# A nanobody against a HicB family antitoxin

The target is a HicB family antitoxin from a type II toxin-antitoxin system of Cytophagales, possibly one domain of the full protein.

Target sequence: MEKPRLYKIIITRDPDEGFYVAEIPTLSPCITYGETLSEALKMAKEAIEGVIESRLENGYPIPDDNEMLQQQQTQFETIITIDRNSADYHSIAV

The binder is a nanobody of 113 residues, with binding loops CDR1, CDR2 and CDR3.

Starting design: DVQLQASGGGSVQAGGSLRLSCVASQNPYVLNLAGWYRQVPGSQRERVALIDFARPKSAGSVEGRFTISRDNAKNSIYLQMNNLKPEDSAVYYCRAIAGNGYWGQGTQVTVSS

Structure prediction before any mutation:
Amino acid sequence: MEKPRLYKIIITRDPDEGFYVAEIPTLSPCITYGETLSEALKMAKEAIEGVIESRLENGYPIPDDNEMLQQQQTQFETIITIDRNSADYHSIAV
Amino acid sequence: DVQLQASGGGSVQAGGSLRLSCVASQNPYVLNLAGWYRQVPGSQRERVALIDFARPKSAGSVEGRFTISRDNAKNSIYLQMNNLKPEDSAVYYCRAIAGNGYWGQGTQVTVSS
């Protein structure tokens, strides 16, 4: 029975550009960016799907983070900007 | 560790075209998130175009005149610059953003009227 493949995504804000870099270490190199956190996560999903497709086409193994993440509580790390209108952050979809 | 070699600059008359190349040494994957920047003396570097794994060919930049692309077989990214204008004159740099970030040495582009 096939299980969904889980992947840890590391989001880092680029200090020079201010955009969000998304890296997937288990599929290294699998990396993209978004101007917003939401865009970076969307692009990360597309990058993961592209790497998996390429590995399938070439007969390469497809590693995942299933064992690591099933042994641990799932966690999310994010960065938000707090300014004079801090209420804006509560409207961001998860 | 990683070295980026930018090339393809030169002098061209306004309306002309140039294609810049950037080759990464040693690590074929560093250009999976990368881009082109430009700088005139006395100004900050300006982003021209980015390319990543999910968007292997970005939309045009600089009024639709510049297009970034990647050739994985050559471990290279390119900047196709069309309809060049004198204000496009600058030193052009490639940057690999993955990991610690790496900059190329730069290549001079000079557009004369």
């Amino acid at each position: 029975m096939e299980k969904p493949r889980l992947y840890k995504i590391i989001i880092t804000r680029d200090p020079d550009e201010g955009f969000y870099v998304a890296e997937i270490p288990t599929l290294s190199p699998c990396i993209t960016y978004g101007e917003t956190l939401s865009e970076a996560l969307k692009m990360a999903k597309e990058a993961i799907e592209g790497v998996i497709e390429s590995r399938l086409e070439n007969g390469y193994p497809i590693p995942d983070d299933n064992e690591m993440l099933q042994q641990q509580q799932t966690q999310f790390e994010t960065i938000i900007t707090i300014d004079r209108n801090s209420a804006d952050y509560h409207s961001i979809a998860v | 560790d990683v070295q980026l070699q930018a090339s393809g600059g030169g002098s061209v008359q306004a309306g002309g075209s140039l294609r810049l190349s950037c080759v990464a040494s040693q690590n074929p994957y560093v250009l999976n998130l990368a881009g082109w920047y430009r700088q005139v003396p006395g100004s900050q570097r300006e982003r021209v175009a980015l390319i990543d794994f999910a968007r292997p060919k970005s939309a045009g930049s600089v009024e639709g005149r510049f297009t970034i692309s990647r050739d994985n077989a050559k471990n290279s990214i390119y900047l196709q610059m069309n309809n060049l204008k004198p204000e496009d004159s600058a030193v052009y740099y490639c940057r690999a953003i993955a990991g610690n970030g790496y900059w190329g040495q730069g290549t001079q582009v000079t557009v004369s009227s």

The target's site spans strands carrying D14, F19, V21, I31, T32 and Y33, loops carrying D16, E17, P29, C30 and E35, and a helical face carrying E39, M43, E46 and A47. Numbering is sequential along each chain and follows no antibody scheme.

Each verdict on binding comes from assessing a predicted interface, so structures and outcomes are computed, not measured. Every trial makes one substitution in the baseline, the best design so far.

## CDR3 and CDR2 at the target's strands

Trial 1 changes A to V at position 98 in CDR3, which is expected to leave affinity about the same. Alanine only grazes the target's I31, and the larger valine does no more. The binder's I97 picks up packing against the target's F19, without evident benefit. The starting design remains the baseline.

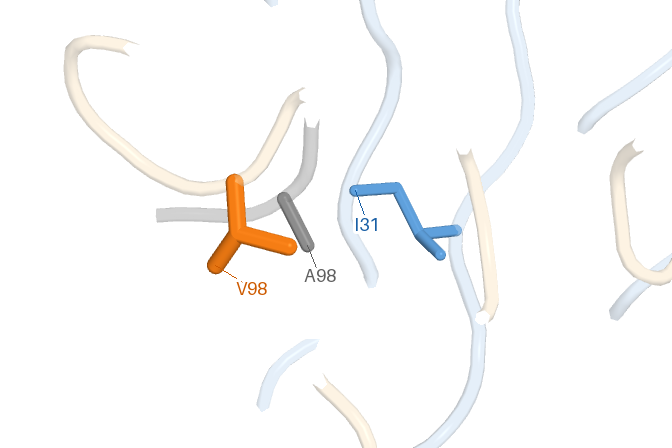
A to V at position 98 beside I31, with the old side chain in gray, the new one in orange and target residues in blue. These views use one predicted model apiece and draw its polar contacts as dashes; the text goes by what most predictions agree on, which may be fewer bonds.

In trial 2, F to T at position 53 in CDR2 is expected to enhance affinity greatly. Phenylalanine rests on the target's A47, G50 and V51. Threonine keeps A47, adds C30 and hydrogen bonds to the backbone of I31 through both its own backbone and its side chain. Elsewhere, the binder's D52 gains a hydrogen bond to the target's Y33 backbone, N32 packs on P29, and R95 pairs with E17. The small residue probably lets CDR2 settle against the strand. This design becomes the baseline.

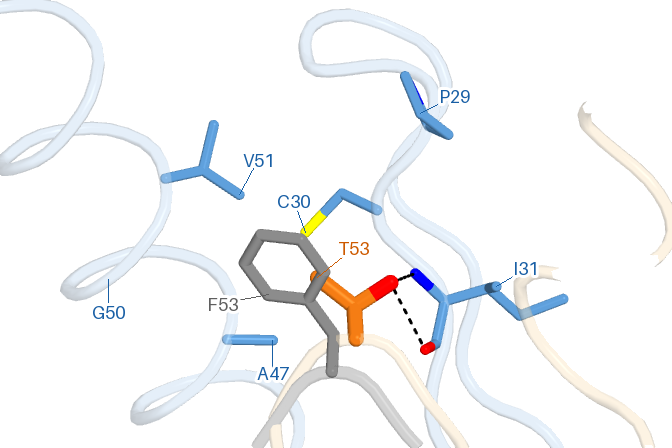
F to T at position 53, with the target's P29, C30, I31, A47, G50 and V51.

Trial 3, I to T at position 97 in CDR3, is expected to make little difference. Isoleucine packs against the target's F19, whereas threonine only brushes D14, F19, V21 and I31. The binder's W103 gains a hydrogen bond to D16 while R95 loses its salt bridge to E17. These shifts may offset each other, or the F19 contact may matter little. I97 stays.

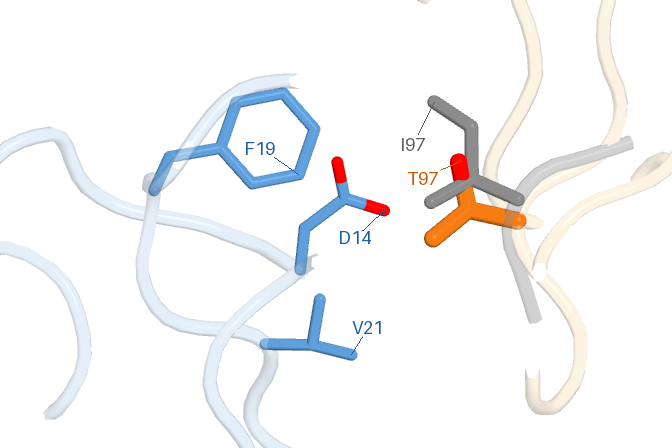
I to T at position 97, with the target's D14, F19 and V21.

## CDR2 and CDR1 along I31, T32 and Y33

Trial 4 substitutes D to S at position 52 in CDR2 and is expected to reduce affinity. Aspartate packs on the target's T32 and Y33, hydrogen bonding to T32 and to the Y33 backbone. Serine keeps the T32 contacts but loses Y33, and the binder's R55 loses its own hydrogen bond to T32. Serine seems too short to span both strand residues, so D52 is retained.

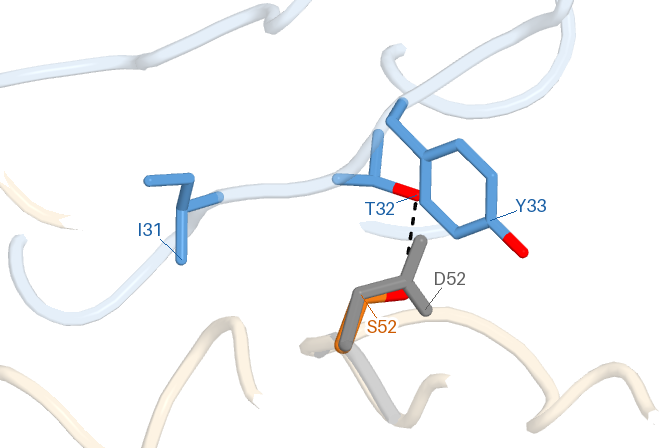
D to S at position 52, with the target's I31, T32 and Y33.

D to Q at position 52, in trial 5, is expected to hurt badly. The complex can no longer be modelled with confidence, leaving no new contacts to compare with aspartate's hold on T32 and Y33. Glutamine is longer and uncharged. Together with serine, it suggests that the position needs aspartate's particular reach, its charge, or both. The baseline stands.

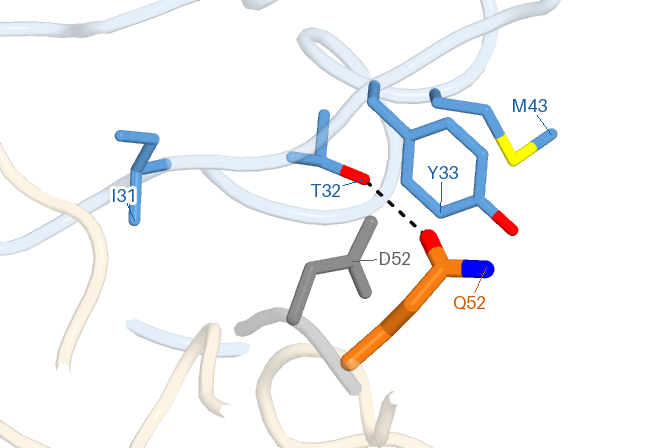
D to Q at position 52, with the target's I31, T32, Y33 and M43.

Trial 6 tries T to L at position 53, and a large reduction in affinity is expected. Threonine's packing on the target's C30 and A47 and its bonds to I31 give way to no lasting contact at all. The binder's N32, R55 and R95 also lose contacts with P29, T32 and E17, respectively. Leucine is bulkier and has no hydroxyl, which plausibly keeps the loop off the strand. T53 stays.

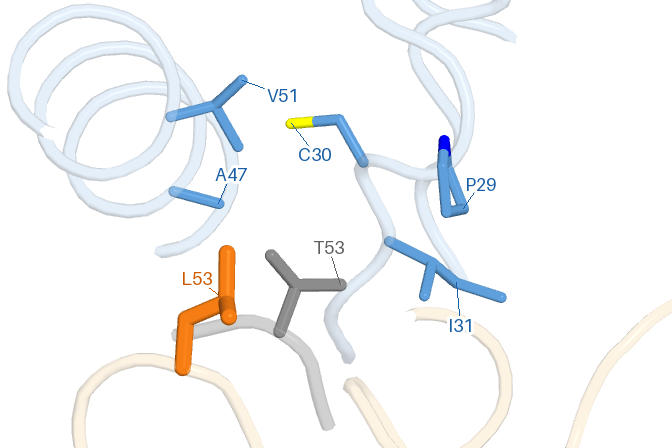
T to L at position 53, with the target's P29, C30, I31, A47 and V51.

In trial 7, L to V at position 33 in CDR1 is expected to reduce affinity sharply. Leucine lies on a hydrophobic patch formed by the target's V21, I31 and Y33. With valine, no reliable binding arrangement emerges. A side chain one carbon smaller may fail to fill the patch, though no modelled contacts can confirm this. The substitution is dropped.

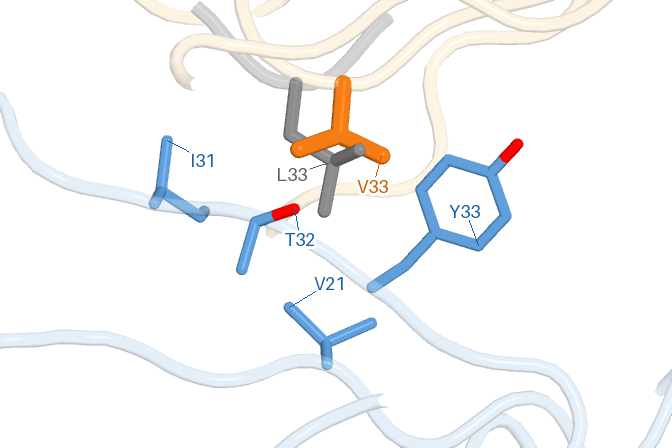
L to V at position 33, with the target's V21, I31, T32 and Y33.

Trial 8 makes the substitution L to I at position 33, which is expected to hurt severely. Leucine's packing on V21, I31 and Y33 again gives way to an uncertain complex. Isoleucine matches leucine in size, so lost volume cannot explain both results. Valine and isoleucine both branch at the beta carbon, next to the backbone, which suggests that shape matters here. L33 is kept.

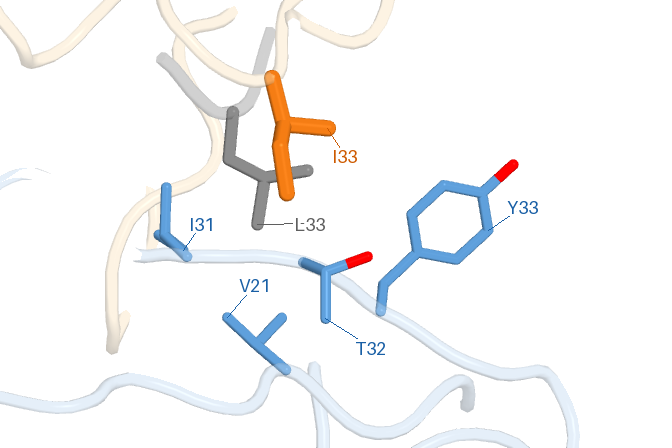
L to I at position 33, with the target's V21, I31, T32 and Y33.

With T to N at position 53, trial 9 is expected to lose much of the baseline's affinity. Asparagine can form hydrogen bonds, yet it keeps none of threonine's contacts with the target's C30, I31 and A47. The binder's framework residue R47 also loses F19 and E35, and D52 loses its bond to the Y33 backbone. Polarity alone is apparently insufficient, and the baseline is unchanged.

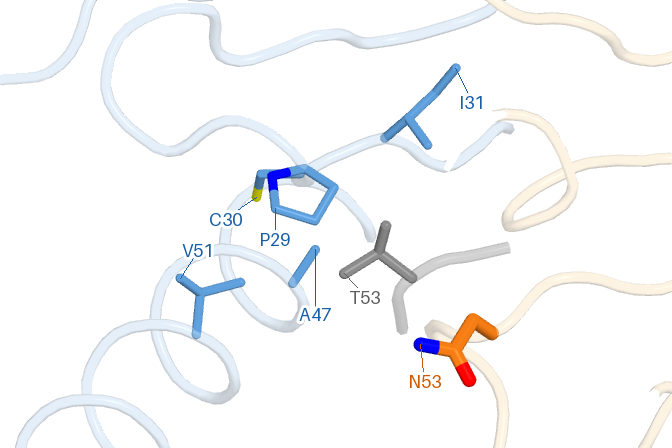
T to N at position 53, with the target's P29, C30, I31, A47 and V51.

Trial 10 changes T to W at position 53 and is expected to hurt greatly. Tryptophan packs on the target's I31, A47 and G50, somewhat like the original phenylalanine, but loses both hydrogen bonds to I31. The binder's D52, A54 and R55 lose contacts with Y33, A47 and T32, respectively. Of the residues tried here, only threonine bonds to the strand's backbone, probably because it combines compactness with a hydroxyl. It remains in the baseline.

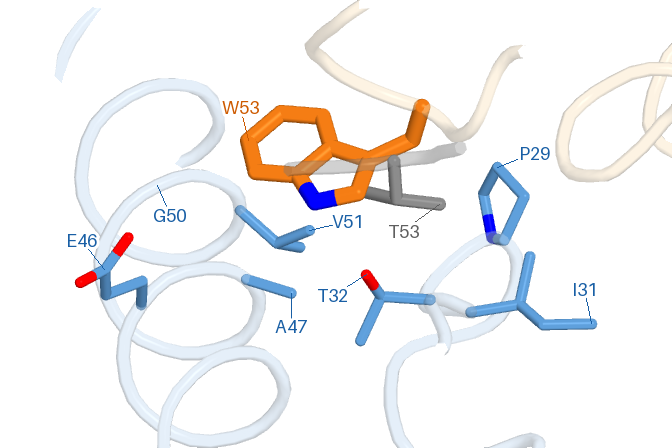
T to W at position 53, with the target's P29, I31, T32, E46, A47, G50 and V51.

## CDR2 and the helical face

In trial 11, K to R at position 57 in CDR2 is expected to enhance affinity. Lysine has no persistent contact with the target. Arginine hydrogen bonds to T32 and Y33, including the Y33 backbone, packs on Y33 and M43, and forms a salt bridge with E39. Both residues are positive, so the gain likely comes from arginine's flat guanidinium group, which can serve several partners at once.

Neighboring binder residues adjust: R55 pairs with the target's E46, D52 gives up its Y33 contacts, and T53 trades A47 for P29. R57 is carried into the new baseline.

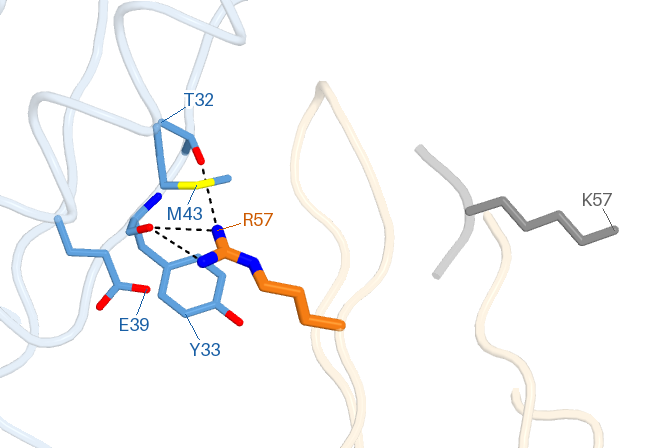
K to R at position 57, with the old binder laid onto the new pose and the target's T32, Y33, E39 and M43 drawn.

Trial 12, A to V at position 54 in CDR2, is expected to help. Alanine packs only on the target's A47, while valine covers M43, E46 and A47. Its two extra methyl groups appear to fill space against the helix. The binder's D52 regains packing on Y33, although T53 loses P29 and R55 loses M43. V54 joins the baseline.

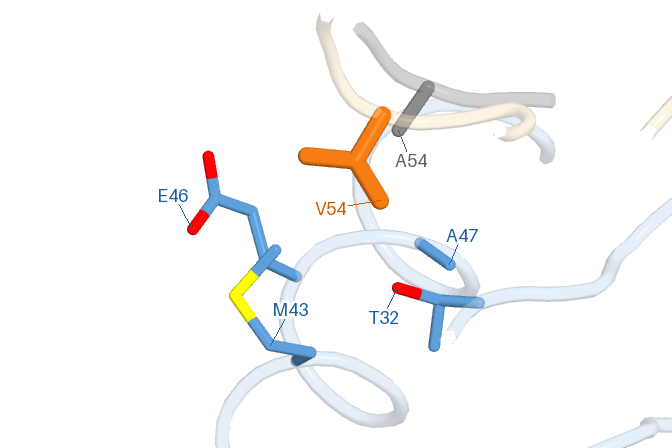
A to V at position 54, with the target's T32, M43, E46 and A47.

## The acidic residues and the P29 loop

Trial 13 substitutes R to Y at position 95 in CDR3, and affinity is expected to fall. Arginine forms salt bridges with the target's D14 and D16. Tyrosine hydrogen bonds to D14 and packs on D14 and F19, but offers no positive charge. The binder's Y37 and R47 also lose contacts with E17, and N32 loses P29. New contacts from W103 to D16 and from T53 to P29 do not compensate. This acidic patch seems to prefer a cation, so R95 stays.

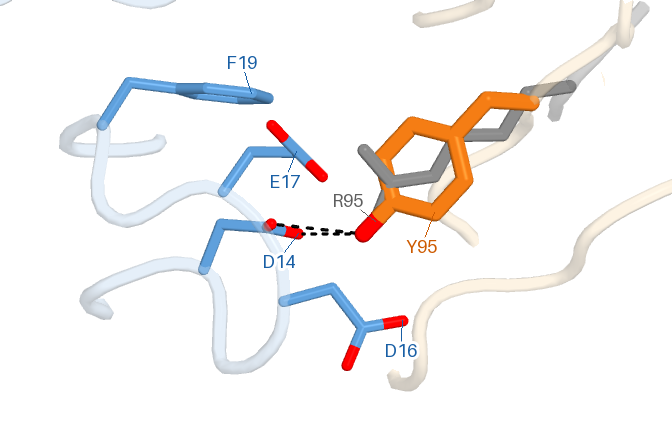
R to Y at position 95, with the target's D14, D16, E17 and F19.

No appreciable change in affinity is expected from trial 14, R to K at position 55 in CDR2. Arginine forms a salt bridge with the target's E46, whereas lysine merely skims M43. The bridge therefore appears dispensable, perhaps because keeping a positive charge near the acidic helix is enough. The baseline retains R55.

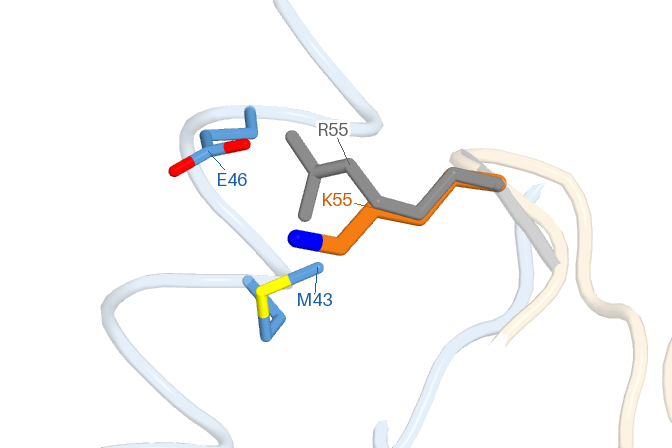
R to K at position 55, with the target's M43 and E46.

Trial 15 changes G to T at position 101 in CDR3 and is expected neither to help nor to hurt. Glycine has no consistent contact, and threonine comes just within reach of the target's D16. There seems to be room for a side chain but little for it to grip. G101 is kept.

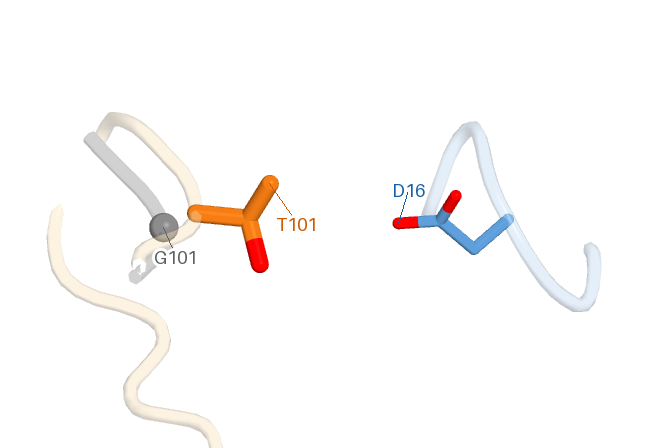
G to T at position 101, with the target's D16.

In trial 16, N to A at position 32 in CDR1 is expected to leave affinity essentially unchanged. Asparagine packs against the target's P29, while alanine makes only glancing contact with P29 and I31. The amide side chain apparently contributes little, and the baseline keeps N32.

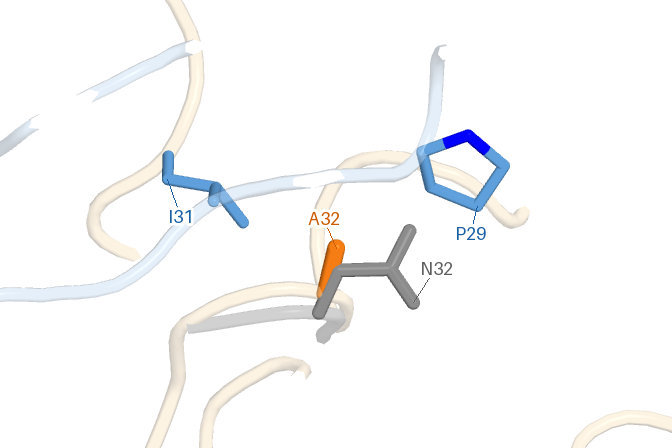
N to A at position 32, with the target's P29 and I31.

## What this target wants from a binder

The best design overall comes from trial 12. It carries F to T at position 53, K to R at position 57 and A to V at position 54, all in CDR2. Its interface is predicted with confidence, and its affinity is expected to be greatly enhanced over the starting design.

Final design: DVQLQASGGGSVQAGGSLRLSCVASQNPYVLNLAGWYRQVPGSQRERVALIDTVRPRSAGSVEGRFTISRDNAKNSIYLQMNNLKPEDSAVYYCRAIAGNGYWGQGTQVTVSS

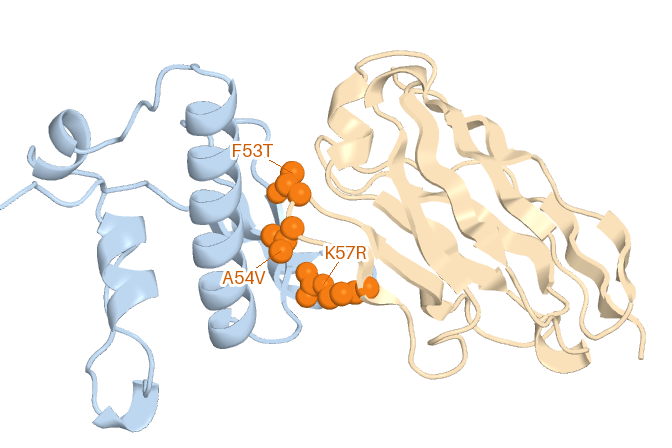
The whole final complex, with the target in pale blue, the binder in pale orange and the side chains that differ from the start as orange spheres.

The predictions favor a close fit along the target's strand from I31 to Y33. On the binder, that means leucine at position 33 against V21, I31 and Y33, aspartate at 52 against T32 and Y33, and threonine at 53 bonding to the I31 backbone. Toward the helix, they favor valine at 54 on M43, E46 and A47, and arginine at 57 linking the strand to E39. Arginine at 95 suits D14 and D16. The binder's Y37 and R47 meet E17, and L50 covers F19 and Y33, but these positions are untested.

Binder positions 32, 55, 97, 98 and 101 each tolerate the one alternative tried, without predicted gain. The predictions argue against beta-branched residues at 33, serine or glutamine at 52, bulky residues or asparagine at 53, and replacing the positive charge at 95 with tyrosine.